The target is Archease from a Planctomycetota bacterium, possibly just one domain of it.

Target sequence: MRSFEILEHTADVGLRAWGDSLAELLVACAEGMFSILVAGSDVAERAELDIELEAEDAEELVHLWLRELLFRFDAEGFLPARFELHEATPTRLHATCRGESFDPARHRGGTEVKAVTRHDFTVQHGPGGWTAEVLLDV

Starting nanobody, numbered sequentially along the chain: QVQLQESGGGLVQPGGSLRLSCAASGSTSGISLMGWYRQAPGKQRELVAAILINGVEFYADSVKGRFTISRDNAKNTVYLQMNSLKPEDTAVYYCTAISVIDRERYWGQGTQVTVSS

Computed backbone of the complex, before any changes:
């Protein structure tokens, strides 16, 4: 099980996400960020993006994950539709993202995200699973 | 490392036109996105238009239909044709590029566009 919610701020946008596992949390964070970046959601699975990351802890891992996805959106227009997490530990991630490049005939842009900030960035693991709070600079 | 050099800014009357150019130099083989942002006094820098190496174009709603972005990949140069200019288009316009090889976003020094009524 996973979920997210968007928290509006005066200058930035907050993202709160939950998952039963770290893998589910990573997907929820990504889905939340792309719900801000793109309005509407008809994203086809026409291309793949393979991501491998190493981090010191889960907070850095989630931060690097979102930064990589944002970078690929900014640089190449990549929109993920489906995530396959082959490995997801607090220090290692290996994922295949299936999606397509942004197409103005089929997709509509949402709010620009300038950066995934470190401000108020938290990842916690408790009895109910994993949670993250992320502040996006918009 | 990539260096970006803008040209073509200036003073123009409302309804007028300007064409901005930005040439990239240095390690340009990895450039994917090129584009333009602008910053008016007291405001945050905002996207104006961007174009991917595959030709996909993005425009801010405020400039759609008036501005046209294009690029010459052989020259590593991006252009912004600005028509029907309004006083609210007054800003410093910054060229930007993203290199997938460097994994960096680069910025030019900016060029002033002033639309004076």

All structures and binding effects here are computed estimates, untested by experiment.

Q: What does L33T do in the nanobody's CDR1?

A: Predicted binding is improved. Leucine only grazes target D74 and A75, whereas threonine hydrogen-bonds to both backbones and rests against A75. A shorter side chain probably fits this helix better. Elsewhere, binder L47 gains contact with target E112 and binder R105 forms a salt bridge with target D74, while binder V100 loses its packing against target E76. This design becomes the current lead.

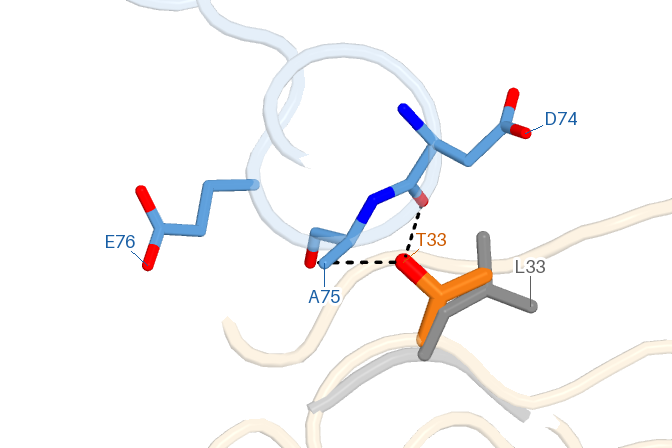
L33T near target D74, A75 and E76, with the old side chain gray, the new one orange and target residues blue. Each close-up shows one of several predicted models, with close polar atoms joined by dashes; the text counts only contacts that most of the models share.

Q: How does T33R/R103S, spanning CDR1 and CDR3, fare?

A: It scores far below the current lead, with no reliable placement on the target. The edits remove threonine's hydrogen bonds and binder R103's salt bridge to target E68. This step cannot separate their effects.

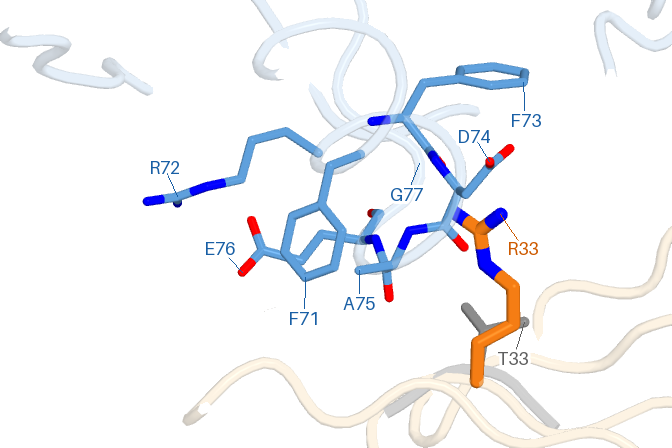
T33R laid onto the earlier pose, beside target F71 through G77.

Q: What happens with F58L in CDR2?

A: The variant is predicted to bind worse. Phenylalanine lies against target F73 and F102, but leucine keeps only F102. The broader ring seems better suited to this aromatic patch, and F58 stays.

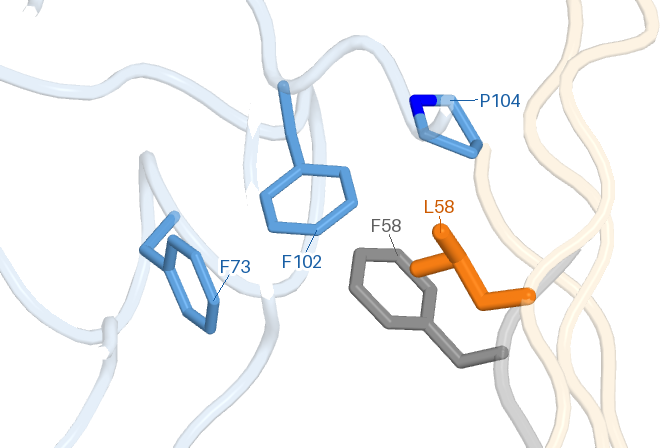
F58L with target F73, F102 and P104.

Q: And R103Y in CDR3?

A: Predicted binding is reduced. Tyrosine keeps the contact with target F71 and both touches and hydrogen-bonds to target E68, but the salt bridge is gone. That charge pairing apparently outweighs arginine's closeness to the positive target R72, so R103 is retained.

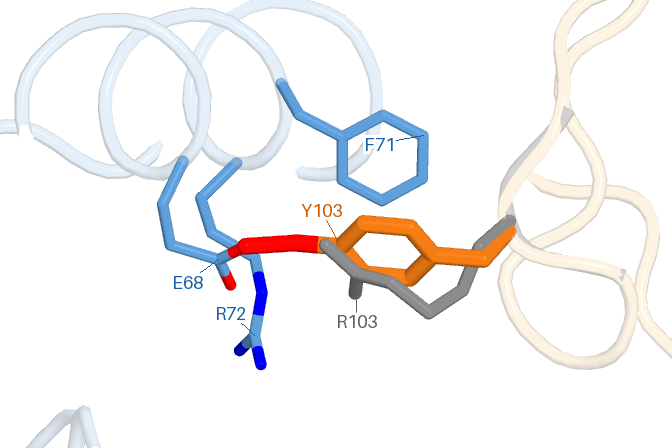
R103Y with target E68, F71 and R72.

Q: What follows from T33A?

A: Predicted binding is essentially unchanged. Alanine still sits against target A75 but gives up the hydrogen bonds to the D74 and A75 backbones. This suggests that threonine's advantage over leucine owes more to small size than to its hydroxyl. The current lead keeps T33.

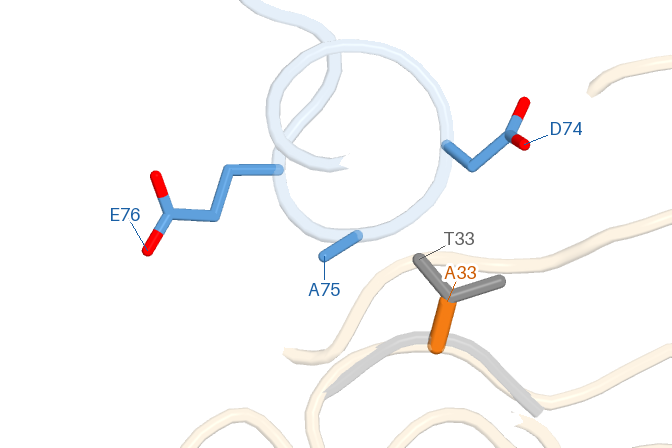
T33A beside target D74, A75 and E76.

Q: How does I98Y in CDR3 compare?

A: It underperforms badly in silico, and the complex cannot be modeled with confidence. Isoleucine nestles against target F71, D74 and A75, where a long aromatic side chain may not fit.

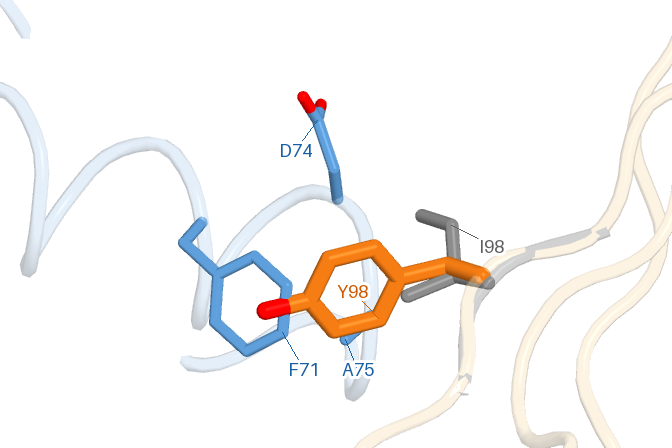
I98Y overlaid on the earlier pose, with target F71, D74 and A75.

Q: What about I98F?

A: This also scores far below the current lead, without a dependable binding geometry. Phenylalanine lacks tyrosine's hydroxyl, so that group alone cannot be the trouble. Neither ring appears to reproduce isoleucine's fit against the helix.

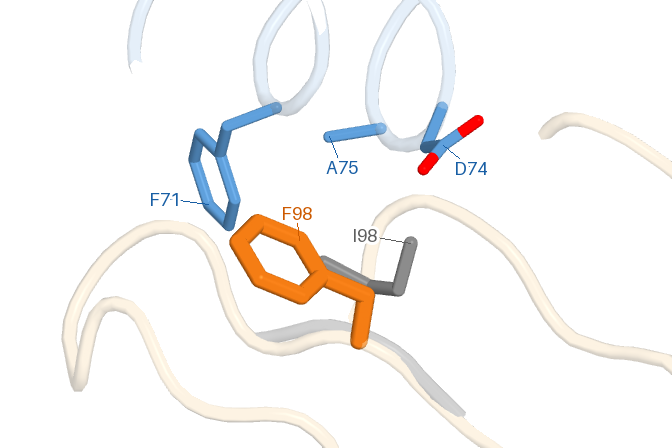
I98F overlaid on the earlier pose, with target F71, D74 and A75.

Q: What is the effect of R105F in CDR3?

A: Predicted binding is sharply reduced, and the nanobody's position becomes uncertain. Arginine forms a salt bridge with target D74, which a neutral ring cannot replace. That pairing probably helps anchor the loop.

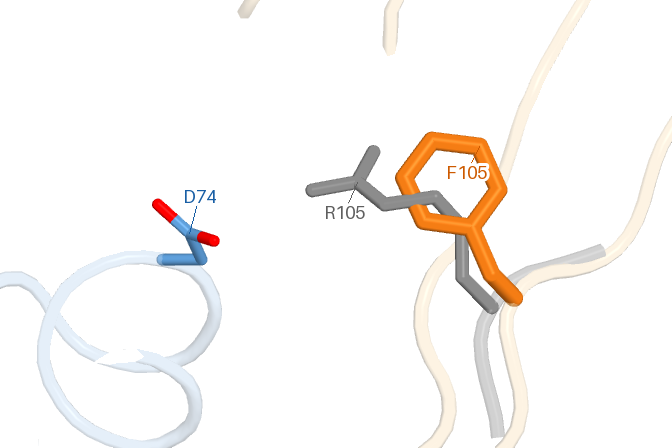
R105F near target D74.

Q: Where does V56N/V100T, in CDR2 and CDR3, leave the design?

A: It outperforms the current lead in silico and replaces it. Asparagine keeps valine's contact with target P104 and adds a hydrogen bond to the backbone of target F102, a natural partner for an amide. Binder position 100 only skims target F71, A75 and E76 with either side chain. Binder L52 also gains contact with target G77, and binder D61 pairs with target R108. The new hydrogen bond may contribute, but neither edit is tested alone.

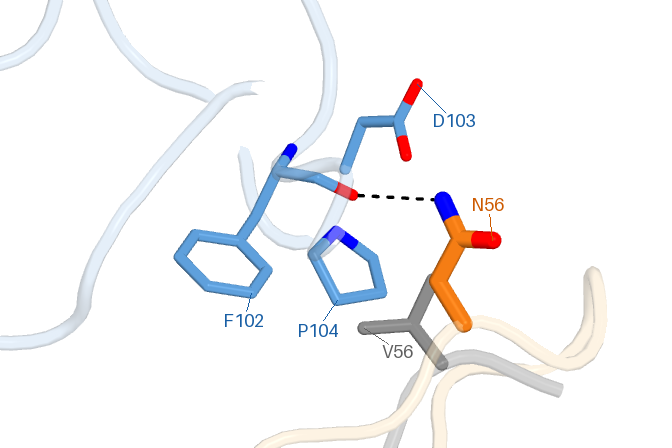
V56N with target F102, D103 and P104.

Q: What comes of I98L?

A: The design is predicted to bind much worse. Leucine touches the same target residues, F71, D74 and A75, and binder S32 even gains packing against A75, so the contacts do not explain the drop. Isoleucine's branching close to the backbone may matter for fit or loop shape, and it is kept.

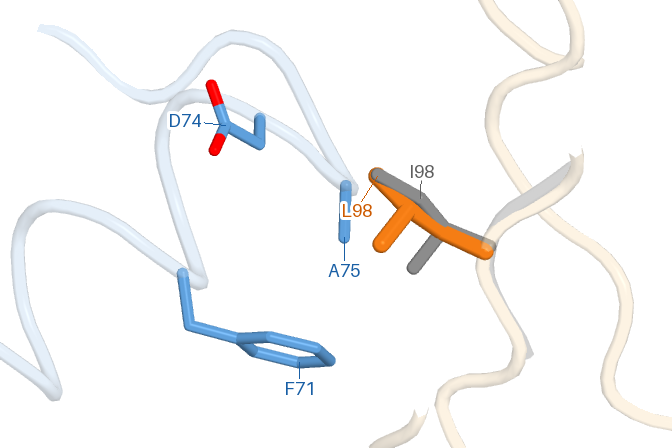
I98L with target F71, D74 and A75.

Q: What does T33R do by itself?

A: It scores far below the current lead and yields no trustworthy complex, even with binder R103 intact. Threonine sits close against the backbone of target D74 and A75, where arginine is probably too large despite the acidic residues nearby.

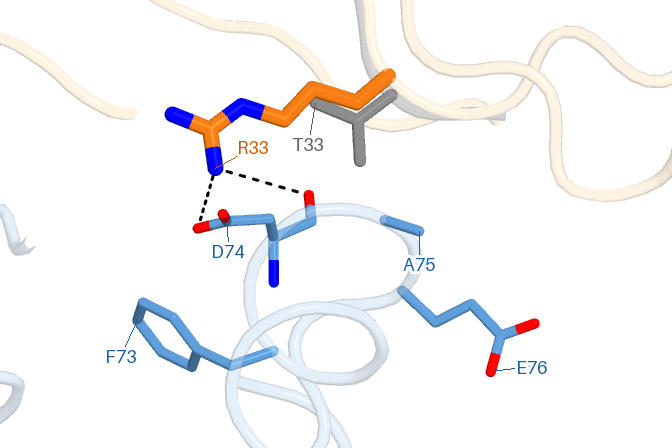
T33R beside target F73, D74, A75 and E76.

Q: How does T33L/I98N perform?

A: Predicted binding is greatly reduced, with no convincing docked structure. Leucine gives up threonine's close fit, and asparagine puts a polar group where isoleucine meets target F71, D74 and A75. Leucine is tolerated in the starting design, which casts suspicion on I98N, though that edit is not isolated.

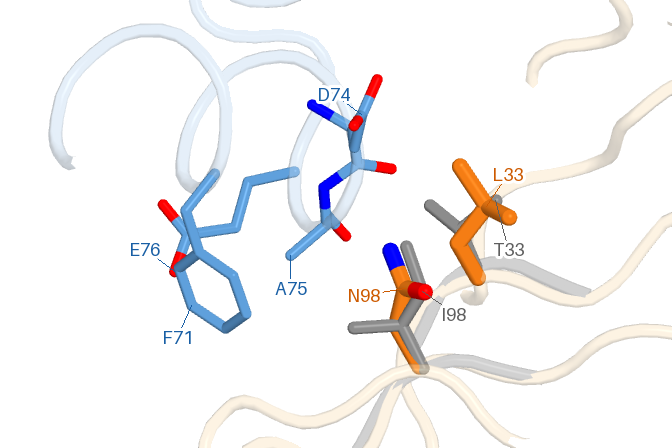
T33L/I98N laid onto the earlier pose, with target F71, D74, A75 and E76.

Q: What happens with S32Y in CDR1?

A: The variant falls far below the current lead in silico, and its placement is unreliable. Serine hydrogen-bonds to the backbone of target A75. Tyrosine holds its hydroxyl much farther out, and its ring may crowd the helix.

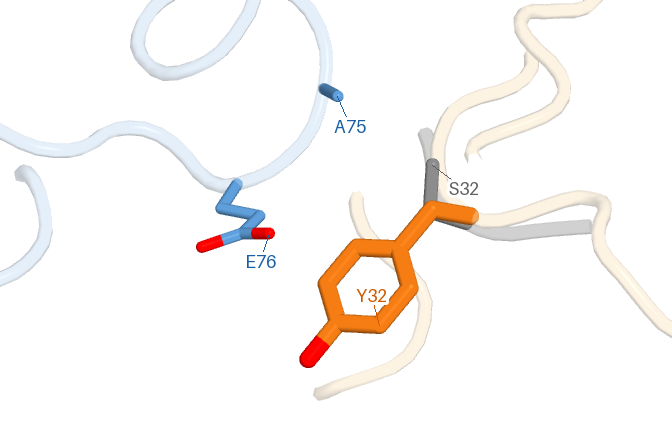
S32Y near target A75 and E76.

Q: And E57A in CDR2?

A: It is predicted to bind better and becomes the current lead. Both side chains have only marginal contact with target F102 and P104, and the salt bridge from binder D61 to target R108 disappears, so contacts do not account for the gain. Shedding a negative charge near an acidic target surface is one possibility.

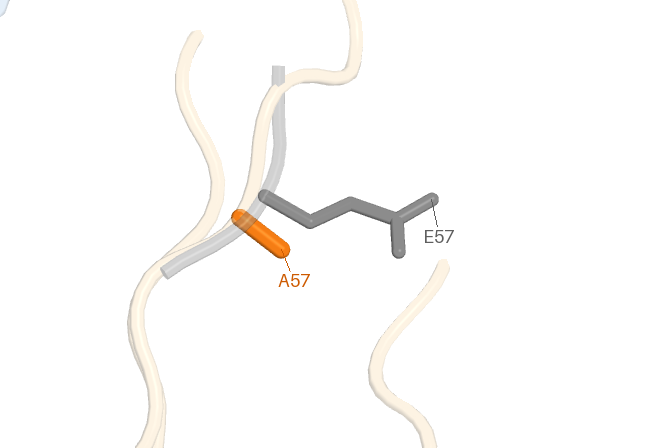
E57A, with no target residue close enough to be drawn.

Q: What does L52H do in CDR2?

A: Predicted binding is strongly reduced, and no credible complex emerges. Leucine lies against target E76 and G77. Histidine's small polar ring may be a poor substitute for that hydrophobic surface.

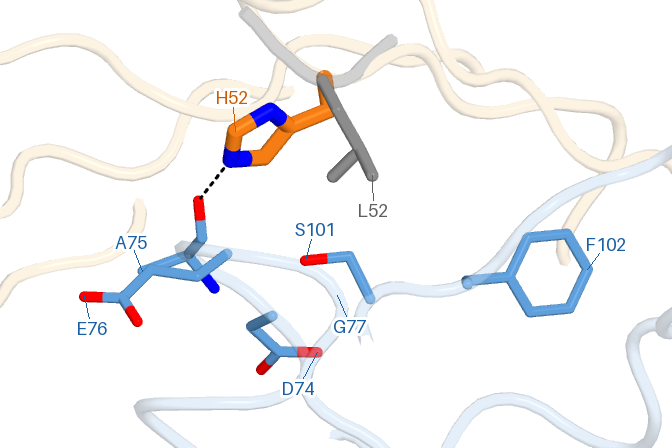
L52H with target D74 through G77, S101 and F102.

Q: How does L52Y compare?

A: It scores about level with the current lead. Tyrosine keeps target E76 and G77, reaches A75 and F102, and hydrogen-bonds to the F73 backbone. There is evidently room for a ring, so size is unlikely to be histidine's problem. The extra contacts bring no clear predicted gain, and L52 stays.

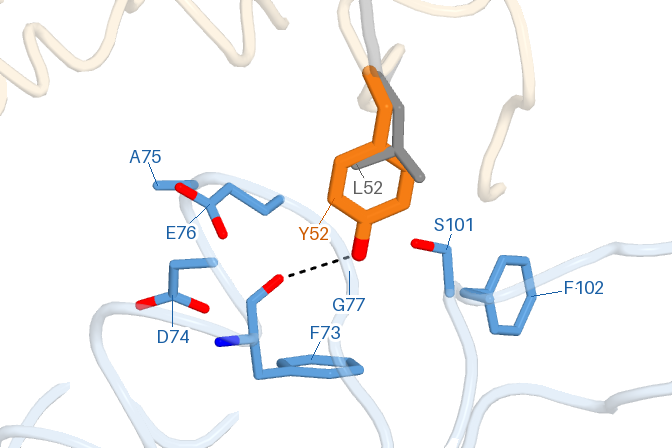
L52Y with target F73 through G77, S101 and F102.

The best design overall carries L33T/V56N/E57A/V100T. It is predicted to bind far better than the start, with a confidently modeled interface.

Final sequence: QVQLQESGGGLVQPGGSLRLSCAASGSTSGISTMGWYRQAPGKQRELVAAILINGNAFYADSVKGRFTISRDNAKNTVYLQMNSLKPEDTAVYYCTAISTIDRERYWGQGTQVTVSS

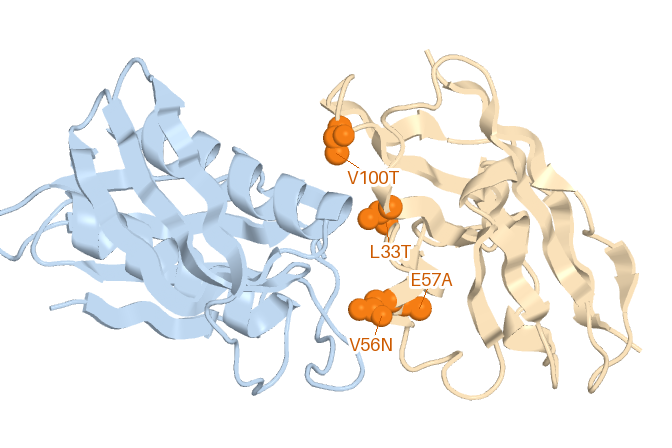
The final complex, with the target pale blue, the binder pale orange and side chains that differ from the start as orange spheres.

Q: What does this target want from a binder?

A: The predictions favor a close fit against the target helix around F71, D74 and A75. That means serine at binder position 32, a small residue such as threonine or alanine at 33, and isoleucine at 98. Binder R103 and R105 supply positive partners for target E68 and D74.

Along the target loops, the models favor leucine or tyrosine at binder 52, phenylalanine at 58 and alanine over glutamate at 57. Binder N56, which bonds to the target F102 backbone, and T100 are supported only as a pair. Framework Y37 and L47 meet target E112, and the binder R45 backbone bonds to target K114, though no step tests these positions.

The predictions argue against bulky side chains at binder 32 and 33, rings or even leucine at 98, histidine at 52, leucine at 58, and trading either CDR3 salt bridge for an aromatic residue.